Mutating a nanobody against a DUF4314 domain-containing protein

The target was a DUF4314 domain-containing protein from a Gammaproteobacteria bacterium.

Target sequence, possibly one domain of the protein: MVERKDRVRLVSTTDPYTNLVPGNLGTVERVDDLGTIHVHWDQGSRLGLVPGEDEWATRMPNGSAIPVGMSHKPSIKA

Starting nanobody, numbered sequentially along the chain: QVQLVETGGGLVQAGGSLRLSCAASGNTSSINRMGWYRQAPGKQRELVAAILRTGRTYYADSVQGRFTISRDNAKNAVYLQMNSLTPEDTAVYFCNALVVYYDGGRVLSQYWGQGTQVTVSS

Folding the sequences together gives this model.
């Protein structure tokens, strides 16, 4: 089970319209009441992970922790 | 469209068992997940158990080890076997289906049954 601020790695998705590929990394924003995992992906996507449609991991393939995200996407600082 | 019909609710003494059934009809090929939610008076509706299209199951902590969700693909039906019931399990139980399809993007839609009352007396 994942929670806010956890790092995730995309393993697969059934969404044919996404620019994400396996191996992309992101940070969990929240899990909603449908069980969808809302993710800020480092590359910029906002694809939510849907159990049963998408697969993800919480570790790198070699078992190490997923690196902290260094996304530089533009945002308005508060 | 997906239609859901629940059966199996009722009154049972603490320690007893019930089995809920939910049959799905309509456009069932797009169902990603079926499951059960419950709502006791004055409380928010909560997830009890779910079974994904892949067969993976999920349970609320409060029911883990006592309830079992299962599926019959030939009948497009899911079942909730509820054992070791306590008065705290008293609620209206709702069948839920989550449908995933694409219309310019990924769309998630929920469908709900009418609910079935489960009452556990001491």
């Amino acid at each position: 089970m994942v929670e806010r601020k956890d790092r995730v790695r995309l393993v697969s998705t059934t969404d044919p319209y996404t620019n994400l590929v396996p191996g992309n990394l992101g940070t969990v924003e929240r899990v909603d009441d449908l069980g969808t995992i809302h993710v800020h992906w480092d590359q910029g996507s906002r694809l939510g992970l849907v159990p049963g449609e998408d697969e993800w991991a919480t570790r790198m393939p070699n078992g190490s922790a997923i690196p902290v995200g260094m996304s530089h996407k533009p945002s308005i600082k508060a | 469209q997906v239609q859901l019909v629940e059966t199996g609710g009722g009154l049972v003494q603490a320690g007893g068992s019930l089995r809920l059934s939910c049959a799905a009809s309509g456009n069932t090929s797009s169902i990603n997940r079926m499951g059960w939610y419950r709502q006791a008076p004055g409380k928010q509706r909560e997830l009890v158990a779910a079974i994904l299209r892949t067969g993976r199951t999920y349970y609320a902590d409060s029911v883990q080890g006592r309830f079992t969700i299962s599926r019959d693909n030939a009948k497009n039906a899911v079942y909730l076997q509820m054992n070791s019931l306590t008065p705290e399990d008293t609620a209206v139980y709702f069948c839920n289906a989550l449908v995933v399809y694409y219309d310019g993007g990924r769309v998630l839609s929920q469908y709900w049954g009418q609910g079935t009352q489960v009452t556990v007396s001491s």

Nothing here was measured in an experiment; all structures and effects on binding are computational predictions.

1. The first design made three mutations in the nanobody's CDR3: L98I, R106I and Q110T. L98 and Q110 had rested against target L34, while R106 had formed a hydrogen bond to target T14, packed against V50 and made a salt bridge with D54. The combination was predicted to impair binding severely, so the starting nanobody remained the incumbent, the best design so far. No reliable bound structure emerged. Isoleucine cannot supply arginine's polar contacts, a plausible cost, though the other mutations may have contributed.

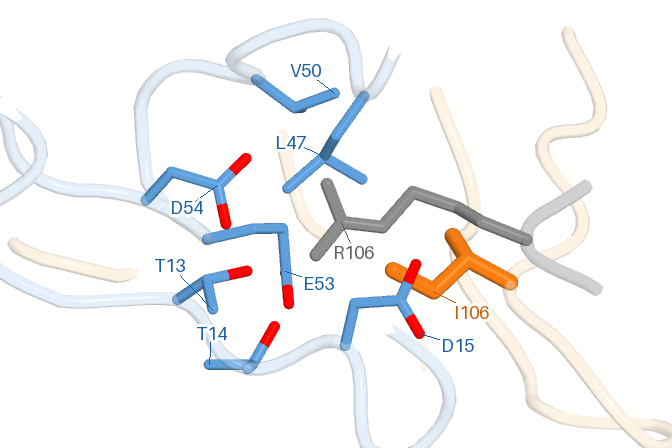
R106I overlaid on the earlier pose near target T14, V50 and D54, with the old side chain gray, the new one orange and target residues blue. The close-ups each come from a single predicted structure, whose polar contacts are dashed; the discussion ignores those that don't recur across predictions.

2. Next came R53Y and T54I in CDR2, together with L98R. Binder R53 had made a hydrogen bond to the backbone of target G52 and a salt bridge with target E53; T54 had touched target G52, and L98 target L34. This design was expected to be a far weaker binder than the incumbent, and its placement was uncertain. Losing a charge pair while bringing a charge toward the target's leucine may have been doubly unfavorable.

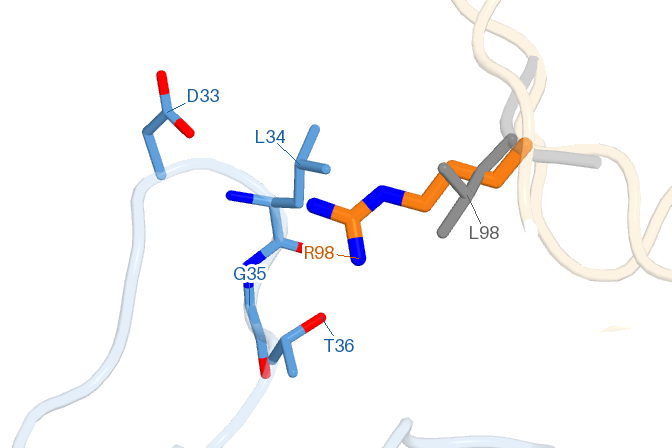
L98R overlaid on the earlier pose, with target D33, L34, G35 and T36.

3. This design combined N32K, Y58I and R106Y. In CDR1, N32 had formed hydrogen bonds to target E53 and the backbone of P51. Binder Y58 had only grazed that proline, and R106 had reached target T14, V50 and D54. The mutations were predicted to destabilize the complex greatly, leaving no trustworthy contacts to inspect. Lysine probably could not copy asparagine's short-range hydrogen bonding, and tyrosine offered no positive charge to D54.

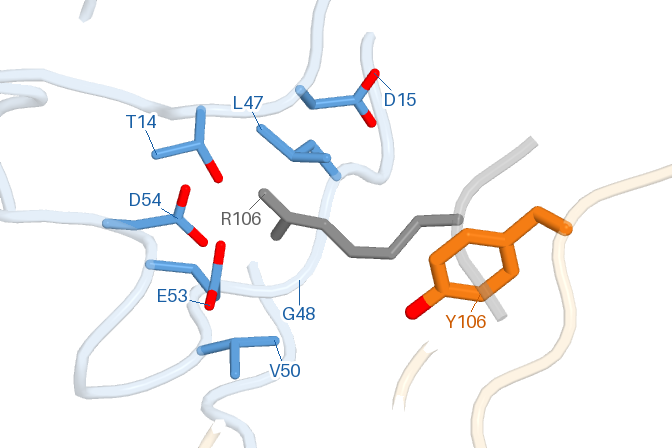
R106Y on the earlier pose, beside target T14, V50 and D54.

4. L52V, R106E and L108F were tried together. Binder L52 had lain against target P51, R106 had paired with target D54, and L108 had covered target L34 and V50. The set was expected to reduce affinity, and no dependable binding geometry was found. Glutamate might have been repelled by D54. Yet the setback was smaller than in the earlier designs that replaced R106, so charge at that position alone could not account for the size of the losses.

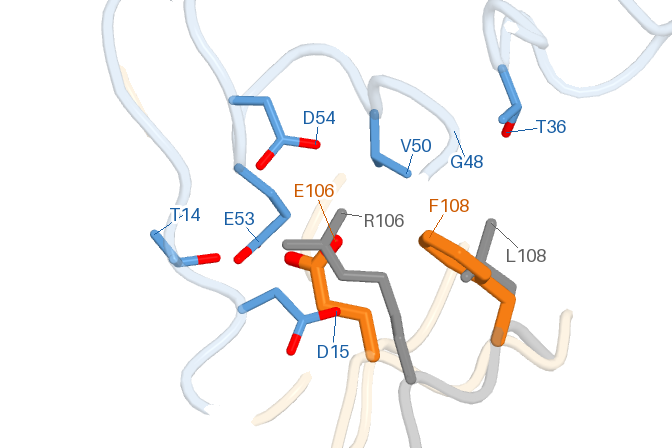
R106E and L108F on the earlier pose, near target T14, V50 and D54.

5. Another CDR3 design carried Y102F, L108F and Q110V. Y102 had packed along target D15, P16 and Y17, while L108 and Q110 had shared target L34, with L108 also meeting V50. A large drop in affinity was expected, and the new contacts could not be established. Possible causes included the missing tyrosine hydroxyl, a ring too bulky for leucine's space, and valine's shorter reach.

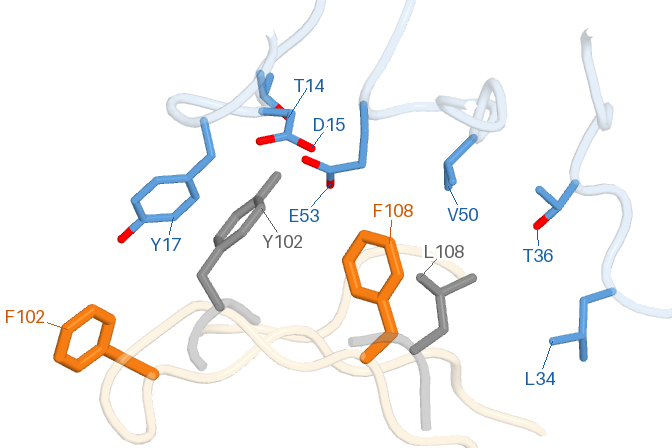
Y102F and L108F superimposed on the earlier pose, with target D15, Y17, L34 and V50.

6. N32D, R33K and L52P altered CDR1 and CDR2. N32 had hydrogen-bonded to target P51 and E53, R33 had done so to the backbone of target L34, and L52 had leaned on P51. Binding was predicted to be badly impaired, with no settled orientation on the target. Although aspartate resembles asparagine in shape, its charge may have opposed E53. Proline could also have distorted the binder's backbone.

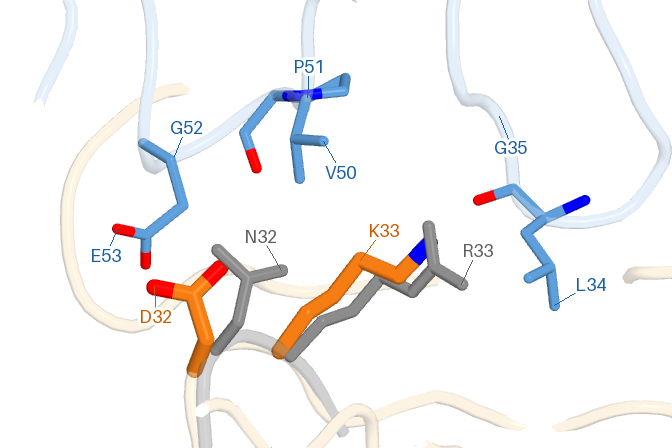
N32D and R33K on the earlier pose, alongside target L34, P51 and E53.

7. The next mutations were R56Y, Y102H and R106K. Binder R56 had lacked a persistent partner, whereas Y102 had covered target D15 through Y17 and R106 had engaged target T14, V50 and D54. The result was expected to be a much weaker binder, and it could not be placed reliably. Keeping a ring at 102 and a positive charge at 106 was not enough in this combination, perhaps because side-chain shape also mattered.

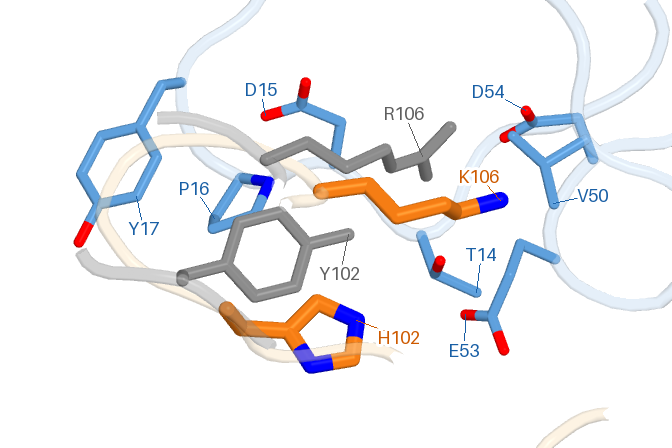
R106K and Y102H overlaid on the earlier pose, with target T14, P16, Y17 and D54.

8. Y58W, L98I and Y102D were introduced together. Y58 had brushed target P51, L98 had met target L34, and Y102 had rested on the target loop around P16. The complex was predicted to be strongly destabilized, and its geometry remained unclear. Aspartate at 102 removed a broad packing surface and may have set a negative charge beside target D15, although its effect was not isolated.

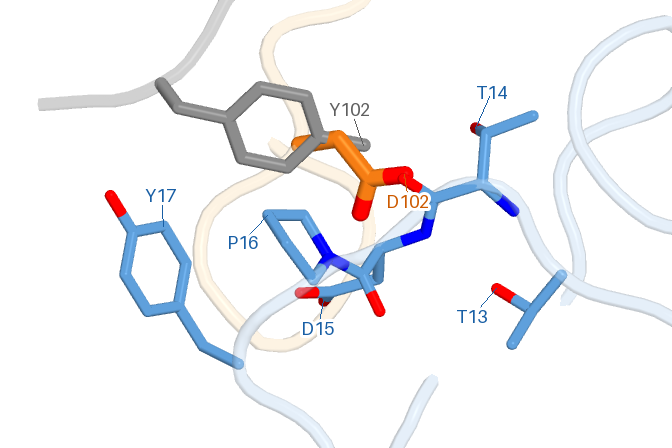
Y102D on the earlier pose, next to target D15, P16 and Y17.

9. This design contained L52F, Y58K and L108E. L52 had packed against target P51, Y58 had lightly touched it, and L108 had contacted target L34 and V50. The mutations were expected to reduce affinity sharply. With no credible bound arrangement, the explanation was tentative: glutamate is costly to bury against nonpolar side chains, and phenylalanine may have fitted poorly beside P51.

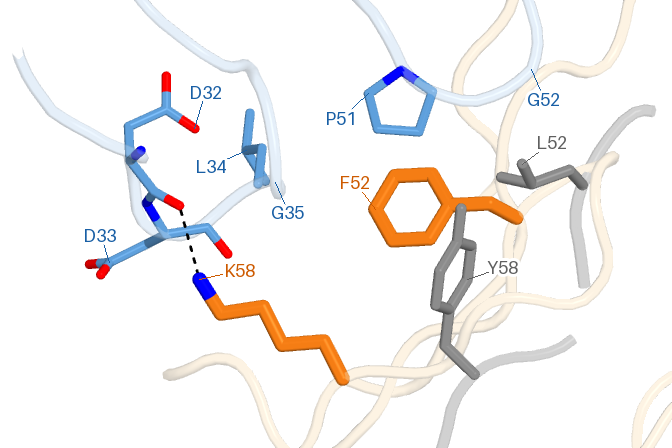
L52F and Y58K with target D33, L34, P51 and G52.

10. L52T was tested alone, replacing the binder leucine that had sat against target P51. It was predicted to impair binding. The threonine's contacts could not be assigned with confidence, but here the loss belonged to a single mutation. Being shorter and more polar than leucine, threonine probably made a poorer partner for the proline ring.

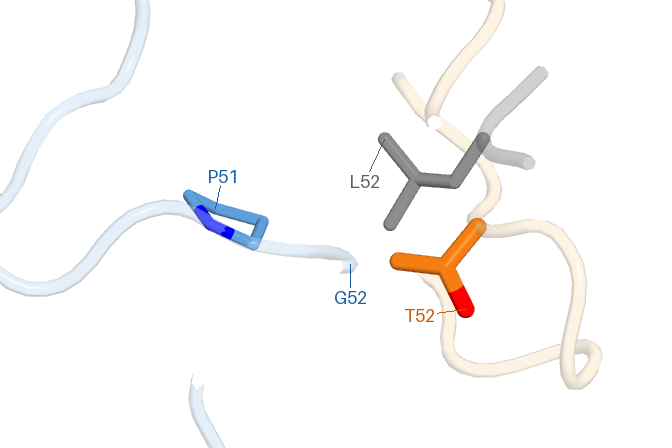
L52T beside target P51 and G52.

11. N32R, L52V and T54D all concerned one target loop. N32 had hydrogen-bonded to its P51 and E53, while binder L52 and T54 had packed against P51 and G52, respectively. This design was expected to be a weaker binder than the incumbent, and how it would sit was unresolved. Arginine may have been too long for asparagine's role, or valine too short for leucine's.

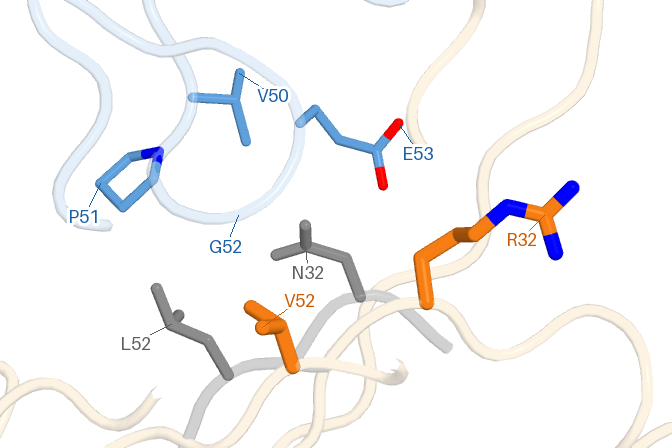
N32R and L52V near target V50, P51, G52 and E53.

12. The single mutation Y102P replaced the CDR3 tyrosine that had lain along target D15, P16 and Y17. It was predicted to destabilize the complex severely, and no convincing bound structure was obtained. Proline lacks the broad aromatic face and also restricts the backbone, so lost packing, an altered loop shape or both could have been responsible.

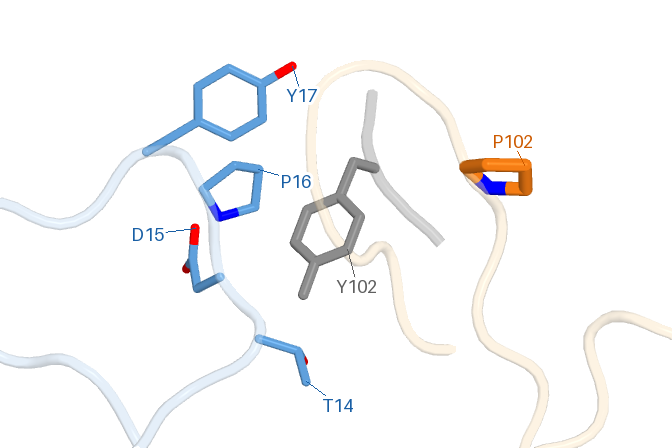
Y102P superimposed on the earlier pose, with target T14, D15, P16 and Y17.

13. R56N changed a CDR2 arginine that had made no consistent contact with the target. The mutation was expected to enhance affinity greatly, and this design became the incumbent. N56 had no steady partner either, so direct contacts did not explain the gain. Removing a long, charged side chain may have changed the loop's preferred shape or its electrostatics.

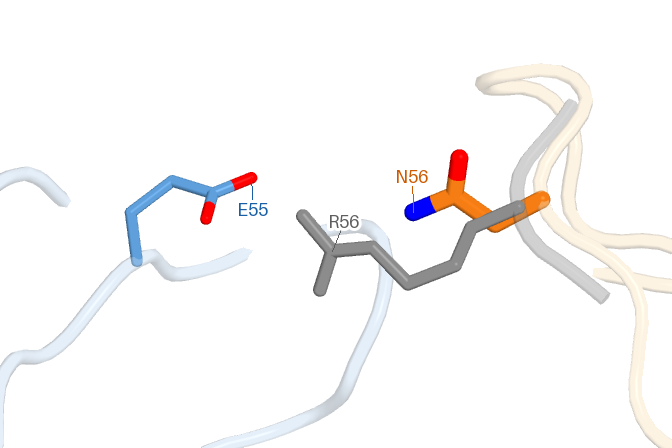
R56N shown with target E55.

14. With N56 carried forward, L52F was tested on its own at the leucine that had contacted target P51. The design was expected to be a far weaker binder than the new incumbent. F52 still packed against target P51 and also reached G52. Touching more of the target evidently did not ensure a better fit, and the rigid ring may have crowded this part of the interface.

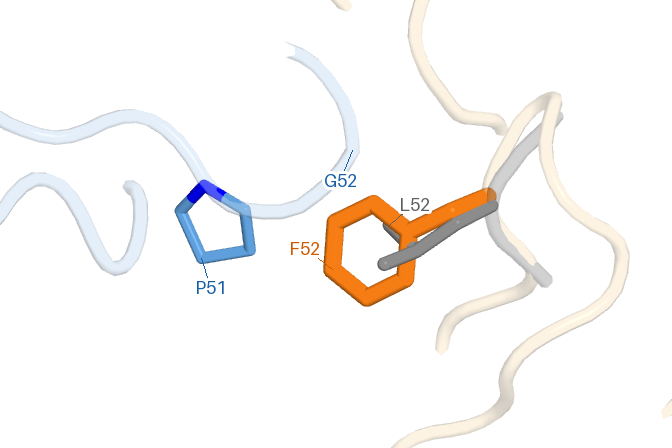
L52F next to target P51 and G52.

15. L52T was then made in the N56 background, again replacing the leucine against target P51. It was predicted to impair binding heavily. T52 touched target G52 instead of P51; in addition, binder N32 lost its hydrogen bond to the P51 backbone, and binder T54 lost its packing against G52. This suggested that leucine helped position its neighbors, a role that neither threonine nor the larger phenylalanine seemed to fill as well.

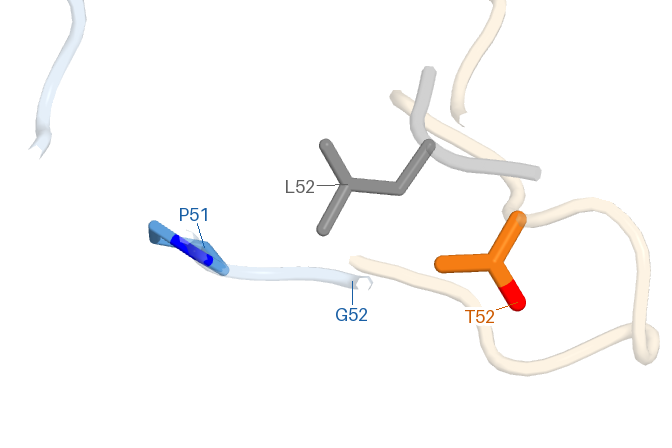
L52T with target P51 and G52.

16. R53N, N56S and Y101S were applied together. In the incumbent, binder R53 had formed a salt bridge with target E53, while N56 and Y101 had made no lasting target contacts. The combination was predicted to improve binding, and all three mutations passed into a new incumbent. N53 packed against target G52 and hydrogen-bonded to both its backbone and E53; neither serine gained a steady contact. A compact amide may have suited this loop better than a flexible arginine, but the serines could have contributed indirectly.

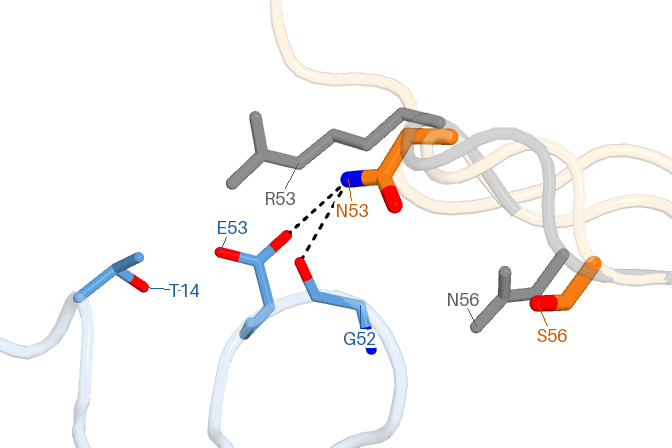
R53N and N56S with target T14, G52 and E53.

17. That incumbent received N32F, L52I and R106S. N32 had hydrogen-bonded to target P51 and E53, and L52 had rested on P51. R106 had paired with target D54 and made hydrogen bonds to T14 and the backbone of G48. A steep reduction in affinity was expected, with no reliable placement of the nanobody. Phenylalanine's side chain cannot reproduce asparagine's hydrogen bonds, and serine was probably too short to reach arginine's partners.

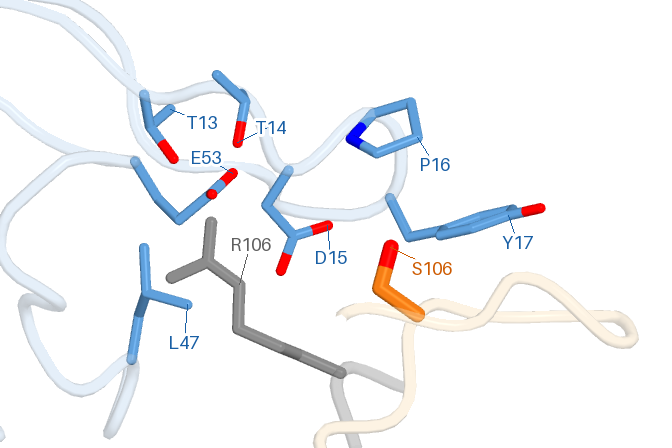
R106S on the earlier pose, near target T14, D15, L47 and E53.

18. N32L, R33L and V100L put leucine at three binder positions. N32 had made hydrogen bonds to target P51 and E53, R33 had bonded to the backbone of target L34, and V100 had packed against E53. These mutations were predicted to destabilize the complex greatly, and the resulting contacts were uncertain. The likely difficulty was that nonpolar side chains in CDR1 left polar target groups without partners.

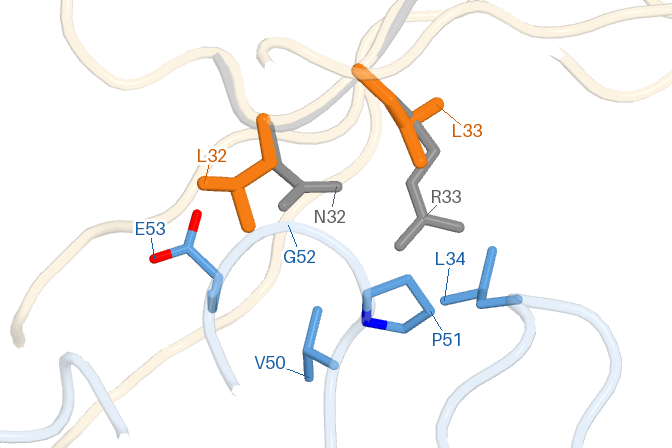
N32L and R33L overlaid on the earlier pose, with target L34, P51 and E53.

19. R33G alone replaced the CDR1 arginine that had hydrogen-bonded to the backbone of target L34. The design was expected to be a much weaker binder than the incumbent, and no well-defined complex emerged. Glycine probably gave up that bond, and its flexibility may also have loosened the backbone beside binder N32.

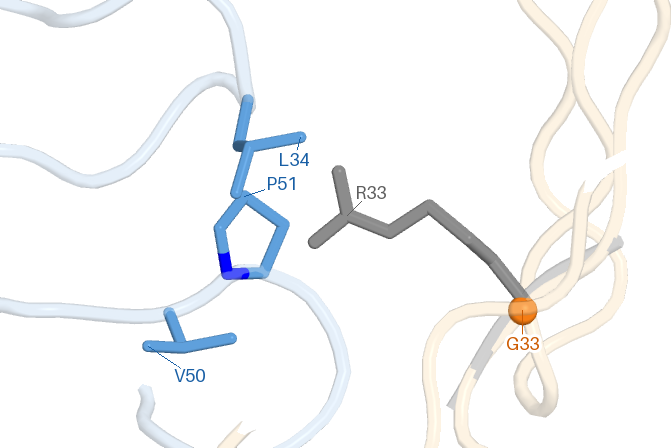
R33G on the earlier pose, beside target L34, V50 and P51.

The best design overall was design 16, which differed from the start by R53N, R56S and Y101S, with position 56 having passed through asparagine. It was expected to be a far stronger binder than the starting nanobody, although confidence in its modelled interface was only moderate.

Final sequence: QVQLVETGGGLVQAGGSLRLSCAASGNTSSINRMGWYRQAPGKQRELVAAILNTGSTYYADSVQGRFTISRDNAKNAVYLQMNSLTPEDTAVYFCNALVVSYDGGRVLSQYWGQGTQVTVSS

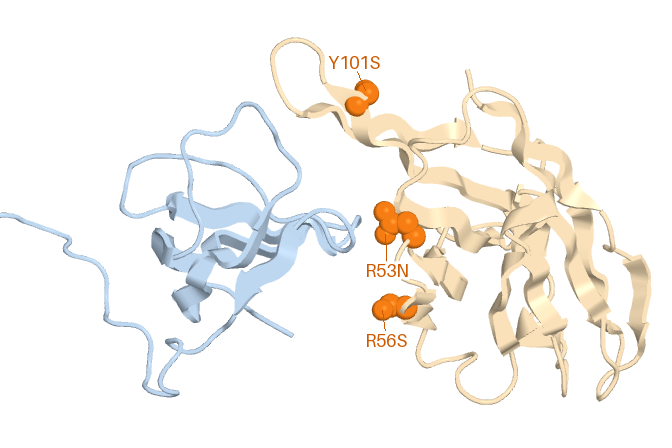
The whole final complex, with the target pale blue, the binder pale orange and side chains that differ from the start as orange spheres.

Against the target's P51–E53 loop, the predictions favored a binder with compact polar side chains around a well-fitted leucine. Binder N32 and N53 supplied hydrogen bonds, while L52, T54 and V100 packed against target P51, G52 and E53, respectively. At binder position 56, asparagine was favored over arginine despite making no steady contact, and serine was present in the best design, suggesting a preference for a small, neutral polar residue.

Elsewhere, the favored binder kept the aromatic Y102 against target D15–Y17 and the long hydrogen-bond donor R33 at the backbone of target L34. Its positively charged R106 reached target T14, G48 and D54, while its L108 and Q110 packed against target V50 and L34, respectively.

The clearest things to avoid came from single mutations of the binder: threonine or phenylalanine at 52, proline at 102 and glycine at 33. The predictions also disfavored every design that replaced N32, L98, R106, L108 or Q110, including those that brought acidic side chains toward the target's acidic or nonpolar residues. Those positions changed only in combination, so keeping them was the cautious choice, with their individual importance unresolved.